Engineer: The target is a DUF1684 domain-containing protein from Bacteroidota, possibly just one domain of it. The site spans a helix and neighboring loops, and the binder is an 88-residue minibinder.

Target sequence: MKNIICLILITLFSSCAFSQSSEEEITTHRANHLVYLLDTTSGWLSQEEVDQFGGLDYFDFDESFQITAKFTKDKGRRFKMPTSTDRLPVYRRYGYLDFSVGDSSCRLEVYQNMKNRRKKGHENYLFIPFRDATTRNSTYGGGRFMDITITESDTILLDFNLAYNPYCAYTYNASCPIPPAANTLTVKISAGEKTPIGH

Starting binder: MSYFDEVMNKLTSKERAKKLLEAYKKLAKLFKNEPMKKFKKELLKSSDPDKVVKQYQEKYGKSFTAAEKRYLDQAALLIKVARRLLKQ

Predicted starting complex, target first:
Amino acid sequence: MKNIICLILITLFSSCAFSQSSEEEITTHRANHLVYLLDTTSGWLSQEEVDQFGGLDYFDFDESFQITAKFTKDKGRRFKMPTSTDRLPVYRRYGYLDFSVGDSSCRLEVYQNMKNRRKKGHENYLFIPFRDATTRNSTYGGGRFMDITITESDTILLDFNLAYNPYCAYTYNASCPIPPAANTLTVKISAGEKTPIGH
Amino acid sequence: MSYFDEVMNKLTSKERAKKLLEAYKKLAKLFKNEPMKKFKKELLKSSDPDKVVKQYQEKYGKSFTAAEKRYLDQAALLIKVARRLLKQ
Repeated sequence: MKNIICLILITLFSSCAFSQSSEEEITTHRANHLVYLLDTTSGWLSQEEVDQFGGLDYFDFDESFQITAKFTKDKGRRFKMPTSTDRLPVYRRYGYLDFSVGDSSCRLEVYQNMKNRRKKGHENYLFIPFRDATTRNSTYGGGRFMDITITESDTILLDFNLAYNPYCAYTYNASCPIPPAANTLTVKISAGEKTPIGH
Repeated sequence: MSYFDEVMNKLTSKERAKKLLEAYKKLAKLFKNEPMKKFKKELLKSSDPDKVVKQYQEKYGKSFTAAEKRYLDQAALLIKVARRLLKQ
């Protein structure tokens, strides 16, 4: 009985930790988004816009969009990433993510913000602006964003359920990176945040 | 990590839960009809917010606007996350 209990606890702990952290991350991310939008001191929405809030819109959670991608480190030259304004933040390509959606082979470039590289706590962040076949139809016309952390692993869990709208989708006072042409997927990524209601 | 996640991650669990409940209260002000007001009461009493959402969408979903359906989901989301943080 003691040996059986020990084996069960080890197995349950491992399985429970991996499963809960993935769904918990999505749930927390979406809740944090609501907190920020509904708090007028954040500067995202006016009180009038909060009073008329139409809700956030998401695809249903879809495990098939939690994709193990092959990460290949390949640093490019620094470049000025276009934004919705005259701001030109400096990025570099840090590598590639290669993955499949159904039978389709896909690639995304991942970018490092050169200013964040010098910020404590942000030096390991990689930014993934992208468009896909849902863009301008069921998702925001400016594309969507994902973030990952630099790793020494050859693989990264690319969870499109965490895809979120640029701040520009909610206010025209924001300055947002425009996804580079290289990050235009031909497949539908039917996961994550949809076009904001009322925008 | 999005910057709104970063801002929240700097807070203690108790402070995060307080902000989630404040957001819930603001969202609940948008509950204008009697089914939504009844949902509010049952949501706060229930140990399973998702079950309450399913029950109300099944019973009243044809009379809810698309925005109202989103309010049910998002209210339950805020309550679930706040309760999880308060258990820690």

Analyst: Binder helices 1, 2 and 5 make most of the contacts. Every structure and binding effect here is predicted, and none is measured.

Engineer: The first mutant changes leucine 30 to valine and arginine 84 to tyrosine. Leu30 touches target Asp51 and Phe53, while Arg84 salt-bridges target Glu24 and hydrogen-bonds to Thr28.

Analyst: It ranks far worse than the start. Val30 misses Phe53 and Tyr84 only grazes Glu24, so lost reach or lost charge could be responsible.

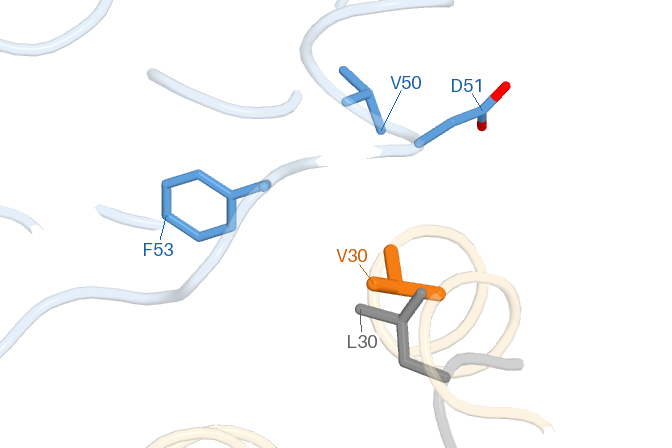
Leucine 30 to valine near target Asp51 and Phe53, with old side chains gray, new ones orange and target residues blue. These views use one predicted model apiece and draw its polar contacts as dashes; the text follows the consensus of the predictions, so the two can differ.

Engineer: What about glutamine 74 to leucine and leucine 78 to arginine? In helix 5, Gln74 hydrogen-bonds to the target's Leu56 backbone, and Leu78 rests on target Ala31 and Leu34.

Analyst: Predicted binding is sharply reduced, with no reliable placement on the target. Leucine's side chain cannot hydrogen-bond, and arginine probably suits that nonpolar patch poorly.

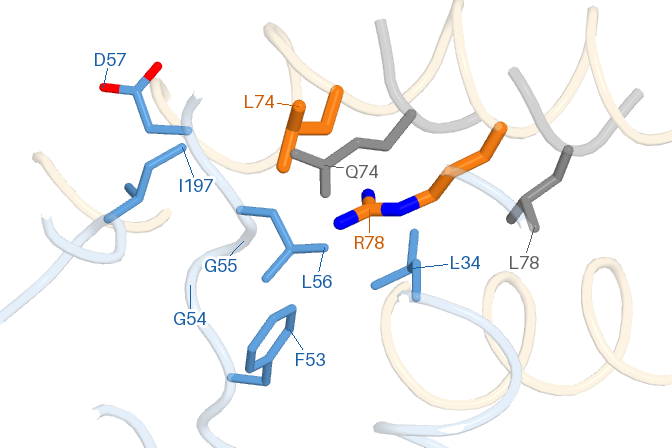
Glutamine 74 to leucine and leucine 78 to arginine, with target Leu34 and Leu56.

Engineer: And serine 2 to threonine with tyrosine 71 to histidine? Ser2 contacts target Asp147 and Tyr164; Tyr71 contacts target Phe53 and Gly54.

Analyst: Predicted binding is essentially unchanged, so the start remains the running best. Thr2 trades Asp147 for target His29, and His71 has no stable contact. Tyr71 may be dispensable, or the edits may offset each other.

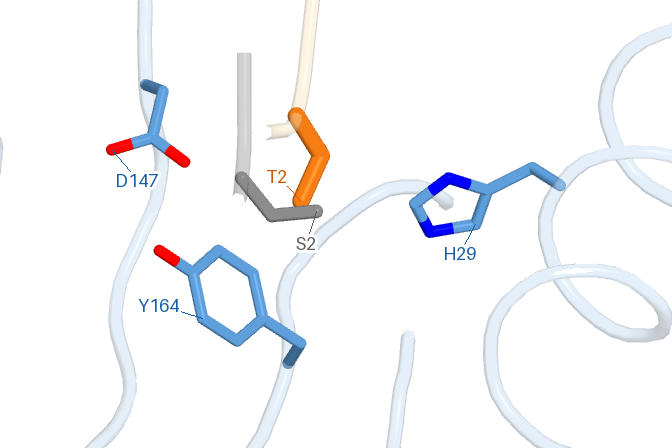
Serine 2 to threonine, with target His29, Asp147 and Tyr164.

Engineer: In helix 1, take tyrosine 3 to tryptophan and glutamate 6 to leucine. Tyr3 lies against target Tyr36, and Glu6 hydrogen-bonds to target His122.

Analyst: This is expected to enhance affinity and becomes the running best. Trp3 adds target Tyr167, while Leu6 sits against His122 and Tyr125. Covering these rings with nonpolar surface probably helps, though the credit cannot be divided.

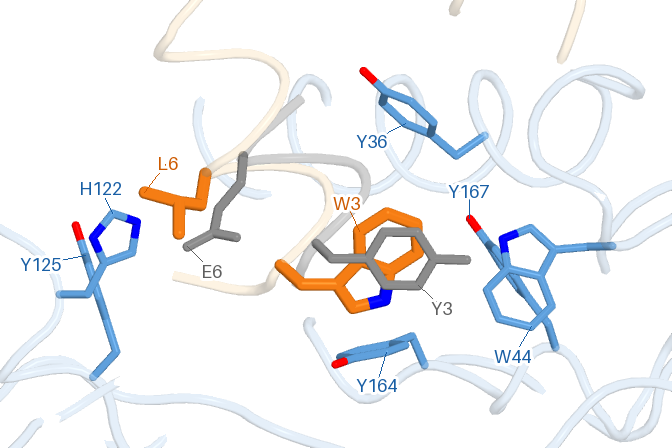
Tyrosine 3 to tryptophan and glutamate 6 to leucine, among target Tyr36, His122, Tyr125 and Tyr167.

Engineer: On that design, consider arginine 70 to histidine, glutamine 74 to leucine and leucine 78 to tyrosine. Arg70 lies along the target's Gly54 to Asp57 loop, Gln74 bonds to that loop, and Leu78 covers target Ala31 and Leu34.

Analyst: The mutant scores far below the running best and has no trustworthy pose. Disturbing three neighboring contacts together may be too much.

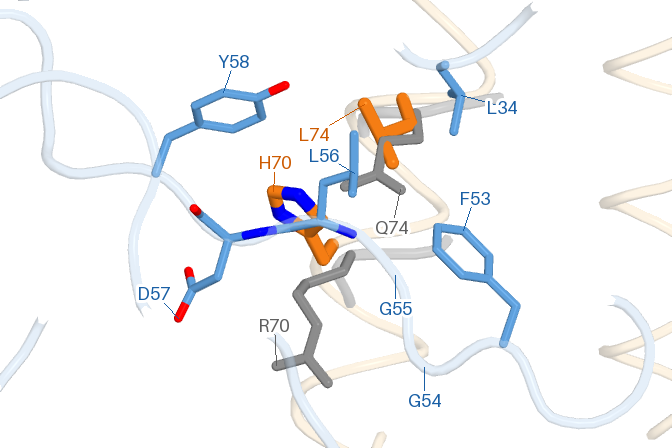
Arginine 70 to histidine and glutamine 74 to leucine, overlaid on the earlier pose near target Gly54 to Tyr58.

Engineer: How about aspartate 5 to proline, leucine 6 to phenylalanine and leucine 78 to valine? Asp5 hydrogen-bonds to target His29 and Asn32, Leu6 meets His122 and Tyr125, and Leu78 meets Ala31 and Leu34.

Analyst: These are computed to be highly unfavorable, and the binder's position is uncertain. Proline gives up those hydrogen bonds and may distort helix 1, but either size change could also matter.

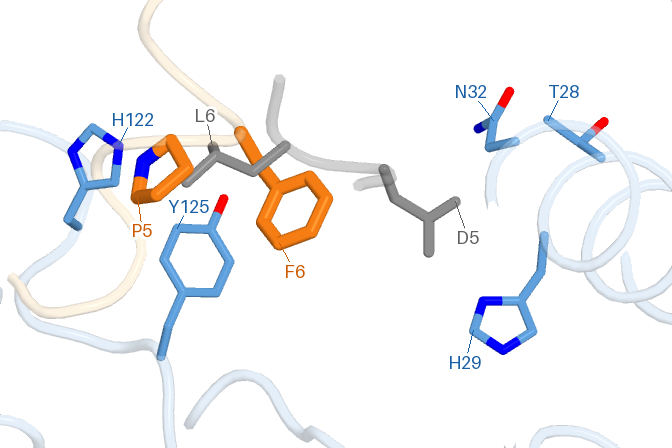
Leucine 6 to phenylalanine and aspartate 5 to proline, overlaid on the earlier pose near target His29, Asn32, His122 and Tyr125.

Engineer: Now alanine 67 to valine, arginine 70 to histidine and leucine 77 to glutamine. On the target, Ala67 touches Gly54, Arg70 bonds to the Gly54 backbone, and Leu77 touches Thr27, Arg30 and Ala31.

Analyst: It ranks much worse. Val67 adds target Ile197, but His70 withdraws toward Asp57 and Ile197, and Gln77 keeps only Thr27. Thinner coverage of the target's loop and helix may explain it.

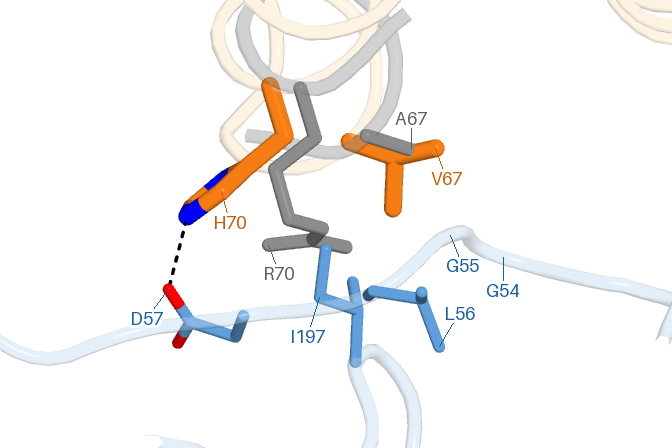
Arginine 70 to histidine and alanine 67 to valine, with target Gly54, Asp57 and Ile197.

Engineer: What of valine 7 to glutamate, glutamine 74 to asparagine and leucine 77 to threonine? Val7 touches target Tyr36, Gln74 bonds to the Leu56 backbone, and Leu77 spans Thr27, Arg30 and Ala31.

Analyst: Predicted binding is improved, and all three edits enter the running best. Glu7 adds a hydrogen bond to target His122, Asn74 keeps the backbone bond, and Thr77 keeps its partners. Binder Arg70 trades its Gly54 bond for a salt bridge to target Asp57. The shorter side chains may let helix 5 seat better.

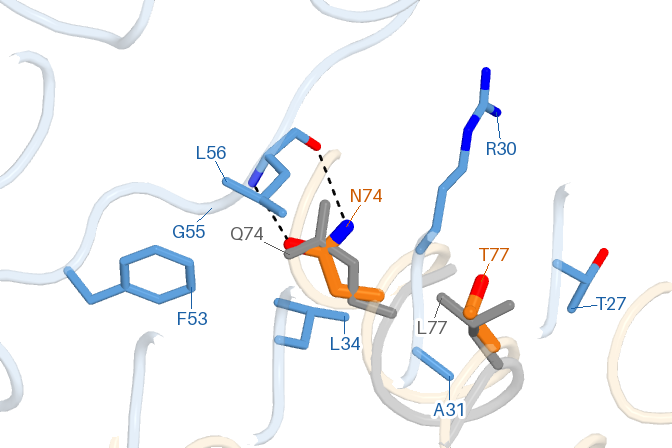
Glutamine 74 to asparagine and leucine 77 to threonine, with target Thr27, Arg30, Ala31, Leu34 and Leu56.

Engineer: From there, take leucine 6 to glutamate, alanine 66 to arginine and valine 81 to isoleucine. Leu6 covers target His122 and Tyr125, Ala66 grazes Ile197, and Val81 meets Thr27, Thr28 and Ala31.

Analyst: That scores below the running best. Arg66 salt-bridges target Asp57, but Ile81 keeps only Thr28, and Glu6 leaves Tyr125 and bonds to His122 in place of binder Glu7. The lost packing seems to outweigh the new charge pair.

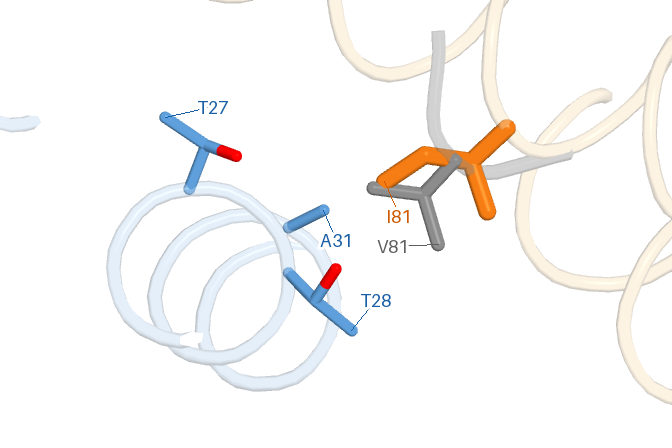
Valine 81 to isoleucine, beside target Thr27, Thr28 and Ala31.

Engineer: Suppose we change phenylalanine 4 to asparagine, leucine 27 to tyrosine and asparagine 74 to tyrosine. Phe4 nestles among target His29, Asn32, His33, Tyr36 and Tyr164. Leu27 touches target Phe53, and Asn74 touches Leu34 and Leu56.

Analyst: This is expected to reduce affinity greatly. Both tyrosines find new contacts, and Tyr74 still bonds to the Leu56 backbone, but Asn4 leaves most of its pocket and binder Trp3 slips off Tyr36. Helix 1 probably loses an anchor.

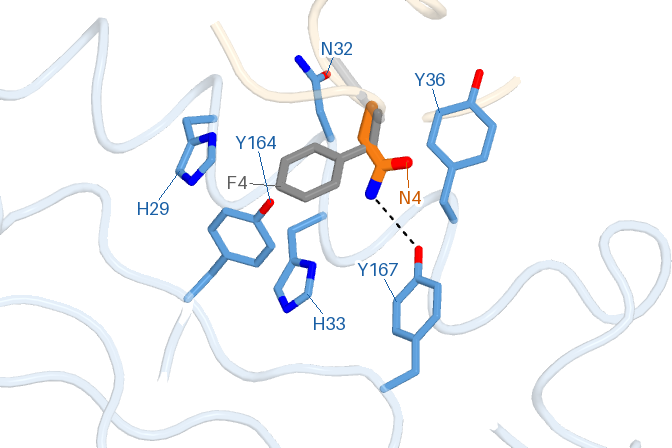
Phenylalanine 4 to asparagine, among target His29, Asn32, His33, Tyr36 and Tyr164.

Engineer: And leucine 6 to tryptophan, glutamate 7 to arginine and alanine 23 to glutamate? Leu6 and Glu7 share target His122, while Ala23 in helix 2 faces target Val35.

Analyst: The combination ranks far worse, without a dependable pose. Added bulk, a reversed charge and an acid against valine are all plausible causes.

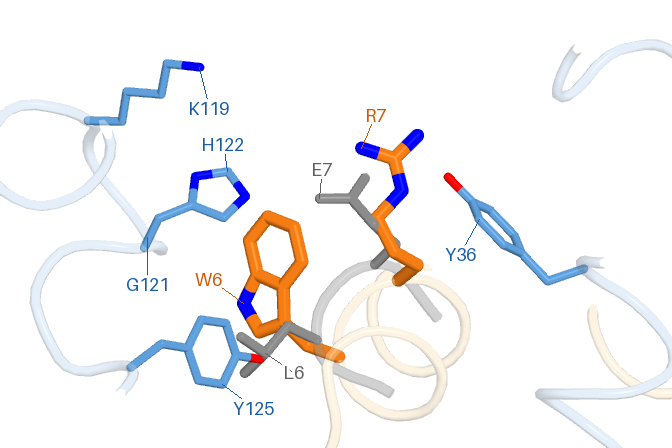
Leucine 6 to tryptophan and glutamate 7 to arginine, near target Tyr36, His122 and Tyr125.

Engineer: Consider aspartate 5 to glutamate, alanine 67 to serine and leucine 78 to lysine. Their target partners are His29 and Asn32 for Asp5, Gly54 for Ala67, and Ala31 and Leu34 for Leu78.

Analyst: Predicted binding is greatly reduced, and no convincing complex emerges. A charge on that nonpolar patch is again suspect, although the edit is not isolated.

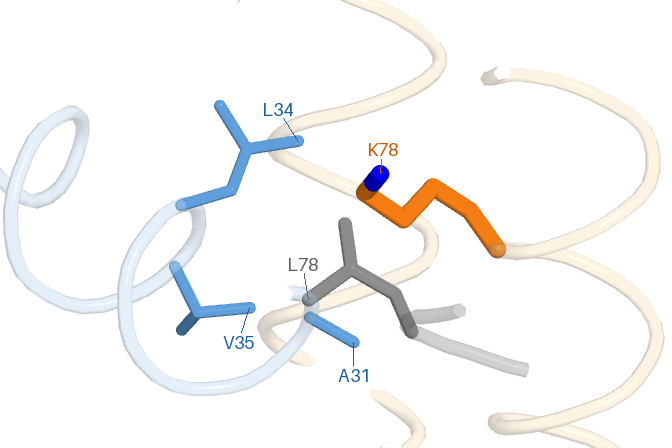
Leucine 78 to lysine, facing target Ala31, Leu34 and Val35.

Engineer: What about tryptophan 3 to phenylalanine, aspartate 5 to glutamate and leucine 27 to alanine? Trp3 contacts target Tyr36, Trp44 and Tyr167, Asp5 bonds to His29 and Asn32, and Leu27 covers target Phe53.

Analyst: It scores far below the running best, and its pose is unresolved. The smaller side chains may leave gaps, and glutamate may overreach aspartate's partners.

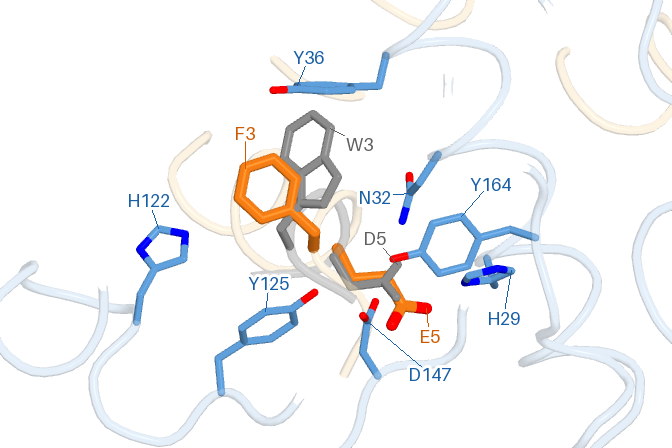
Tryptophan 3 to phenylalanine and aspartate 5 to glutamate, with target His29, Asn32 and Tyr36.

Engineer: Take lysine 51 to alanine and alanine 66 to lysine. Lys51 in helix 4 has no lasting target contact, and Ala66 only brushes target Ile197.

Analyst: The mutant ranks about level, so neither edit is kept. Ala51 also lacks a stable contact, and Lys66 leans on Ile197. Both positions appear peripheral.

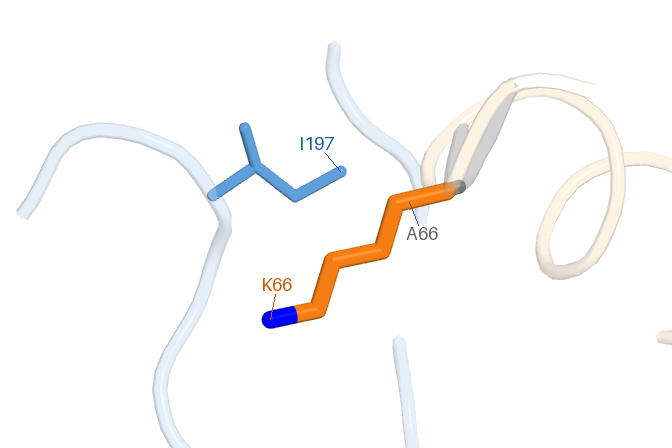
Alanine 66 to lysine, next to target Ile197.

Engineer: And methionine 1 to histidine with phenylalanine 4 to glycine? Met1 skims target Tyr125 and Asp147 to Thr149, while Phe4 fills the pocket by His33 and Tyr36.

Analyst: The pair is computed to be unfavorable. His1 reaches target Phe127, but Gly4 offers just a backbone bond to target Tyr167. As with asparagine, the missing ring is the likely cost.

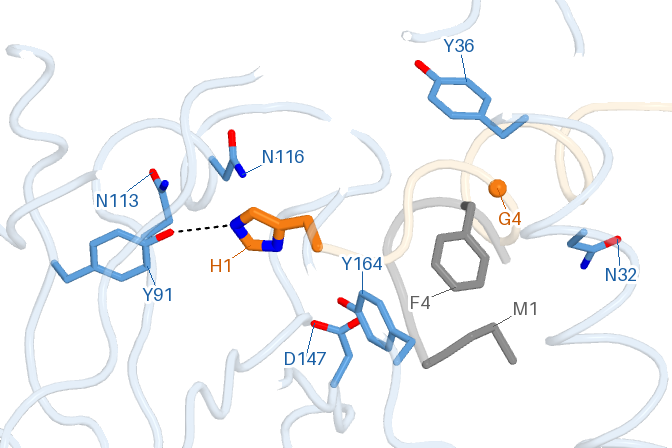
Phenylalanine 4 to glycine and methionine 1 to histidine, with target Asn32, Tyr36, Asp147 and Tyr164.

Engineer: Which design is best overall?

Analyst: The one carrying Trp3, Leu6, Glu7, Asn74 and Thr77. It ranks far better than the start, with a confidently predicted interface.

Its sequence: MSWFDLEMNKLTSKERAKKLLEAYKKLAKLFKNEPMKKFKKELLKSSDPDKVVKQYQEKYGKSFTAAEKRYLDNAATLIKVARRLLKQ

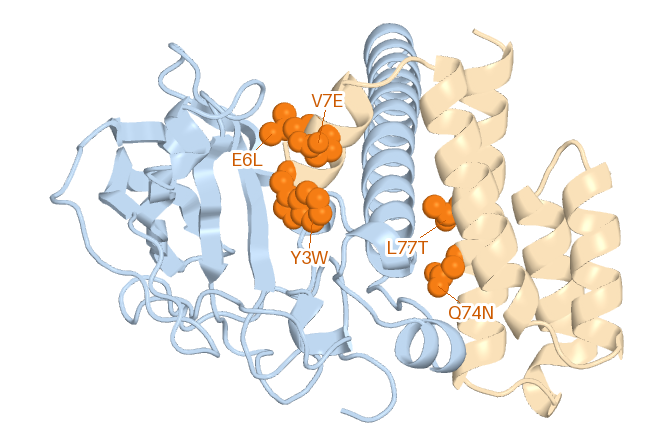
The final complex, with the target pale blue, the binder pale orange and changed side chains as orange spheres.

Engineer: So what does this target want?

Analyst: In binder helix 1, the predictions favor aromatic Trp3 and Phe4 around target Tyr36, nonpolar Leu6 against His122 and Tyr125, and acidic Asp5 and Glu7 for hydrogen bonds. In helix 2, they favor small Ala23 against target Val35, with Leu27 and Leu30 over Phe53. In helix 5, they favor Arg70 by target Asp57, a compact amide at 74 for the Leu56 backbone, Thr77, Leu78 and Val81 along the target helix, and Arg84 by Glu24.

They argue against stripping the ring from binder position 4, putting a charge or a large ring at 6, shortening Arg70, placing leucine or tyrosine at 74, or replacing Leu78, especially with a charged residue. Because the edits come in groups, each single-position preference is an inference.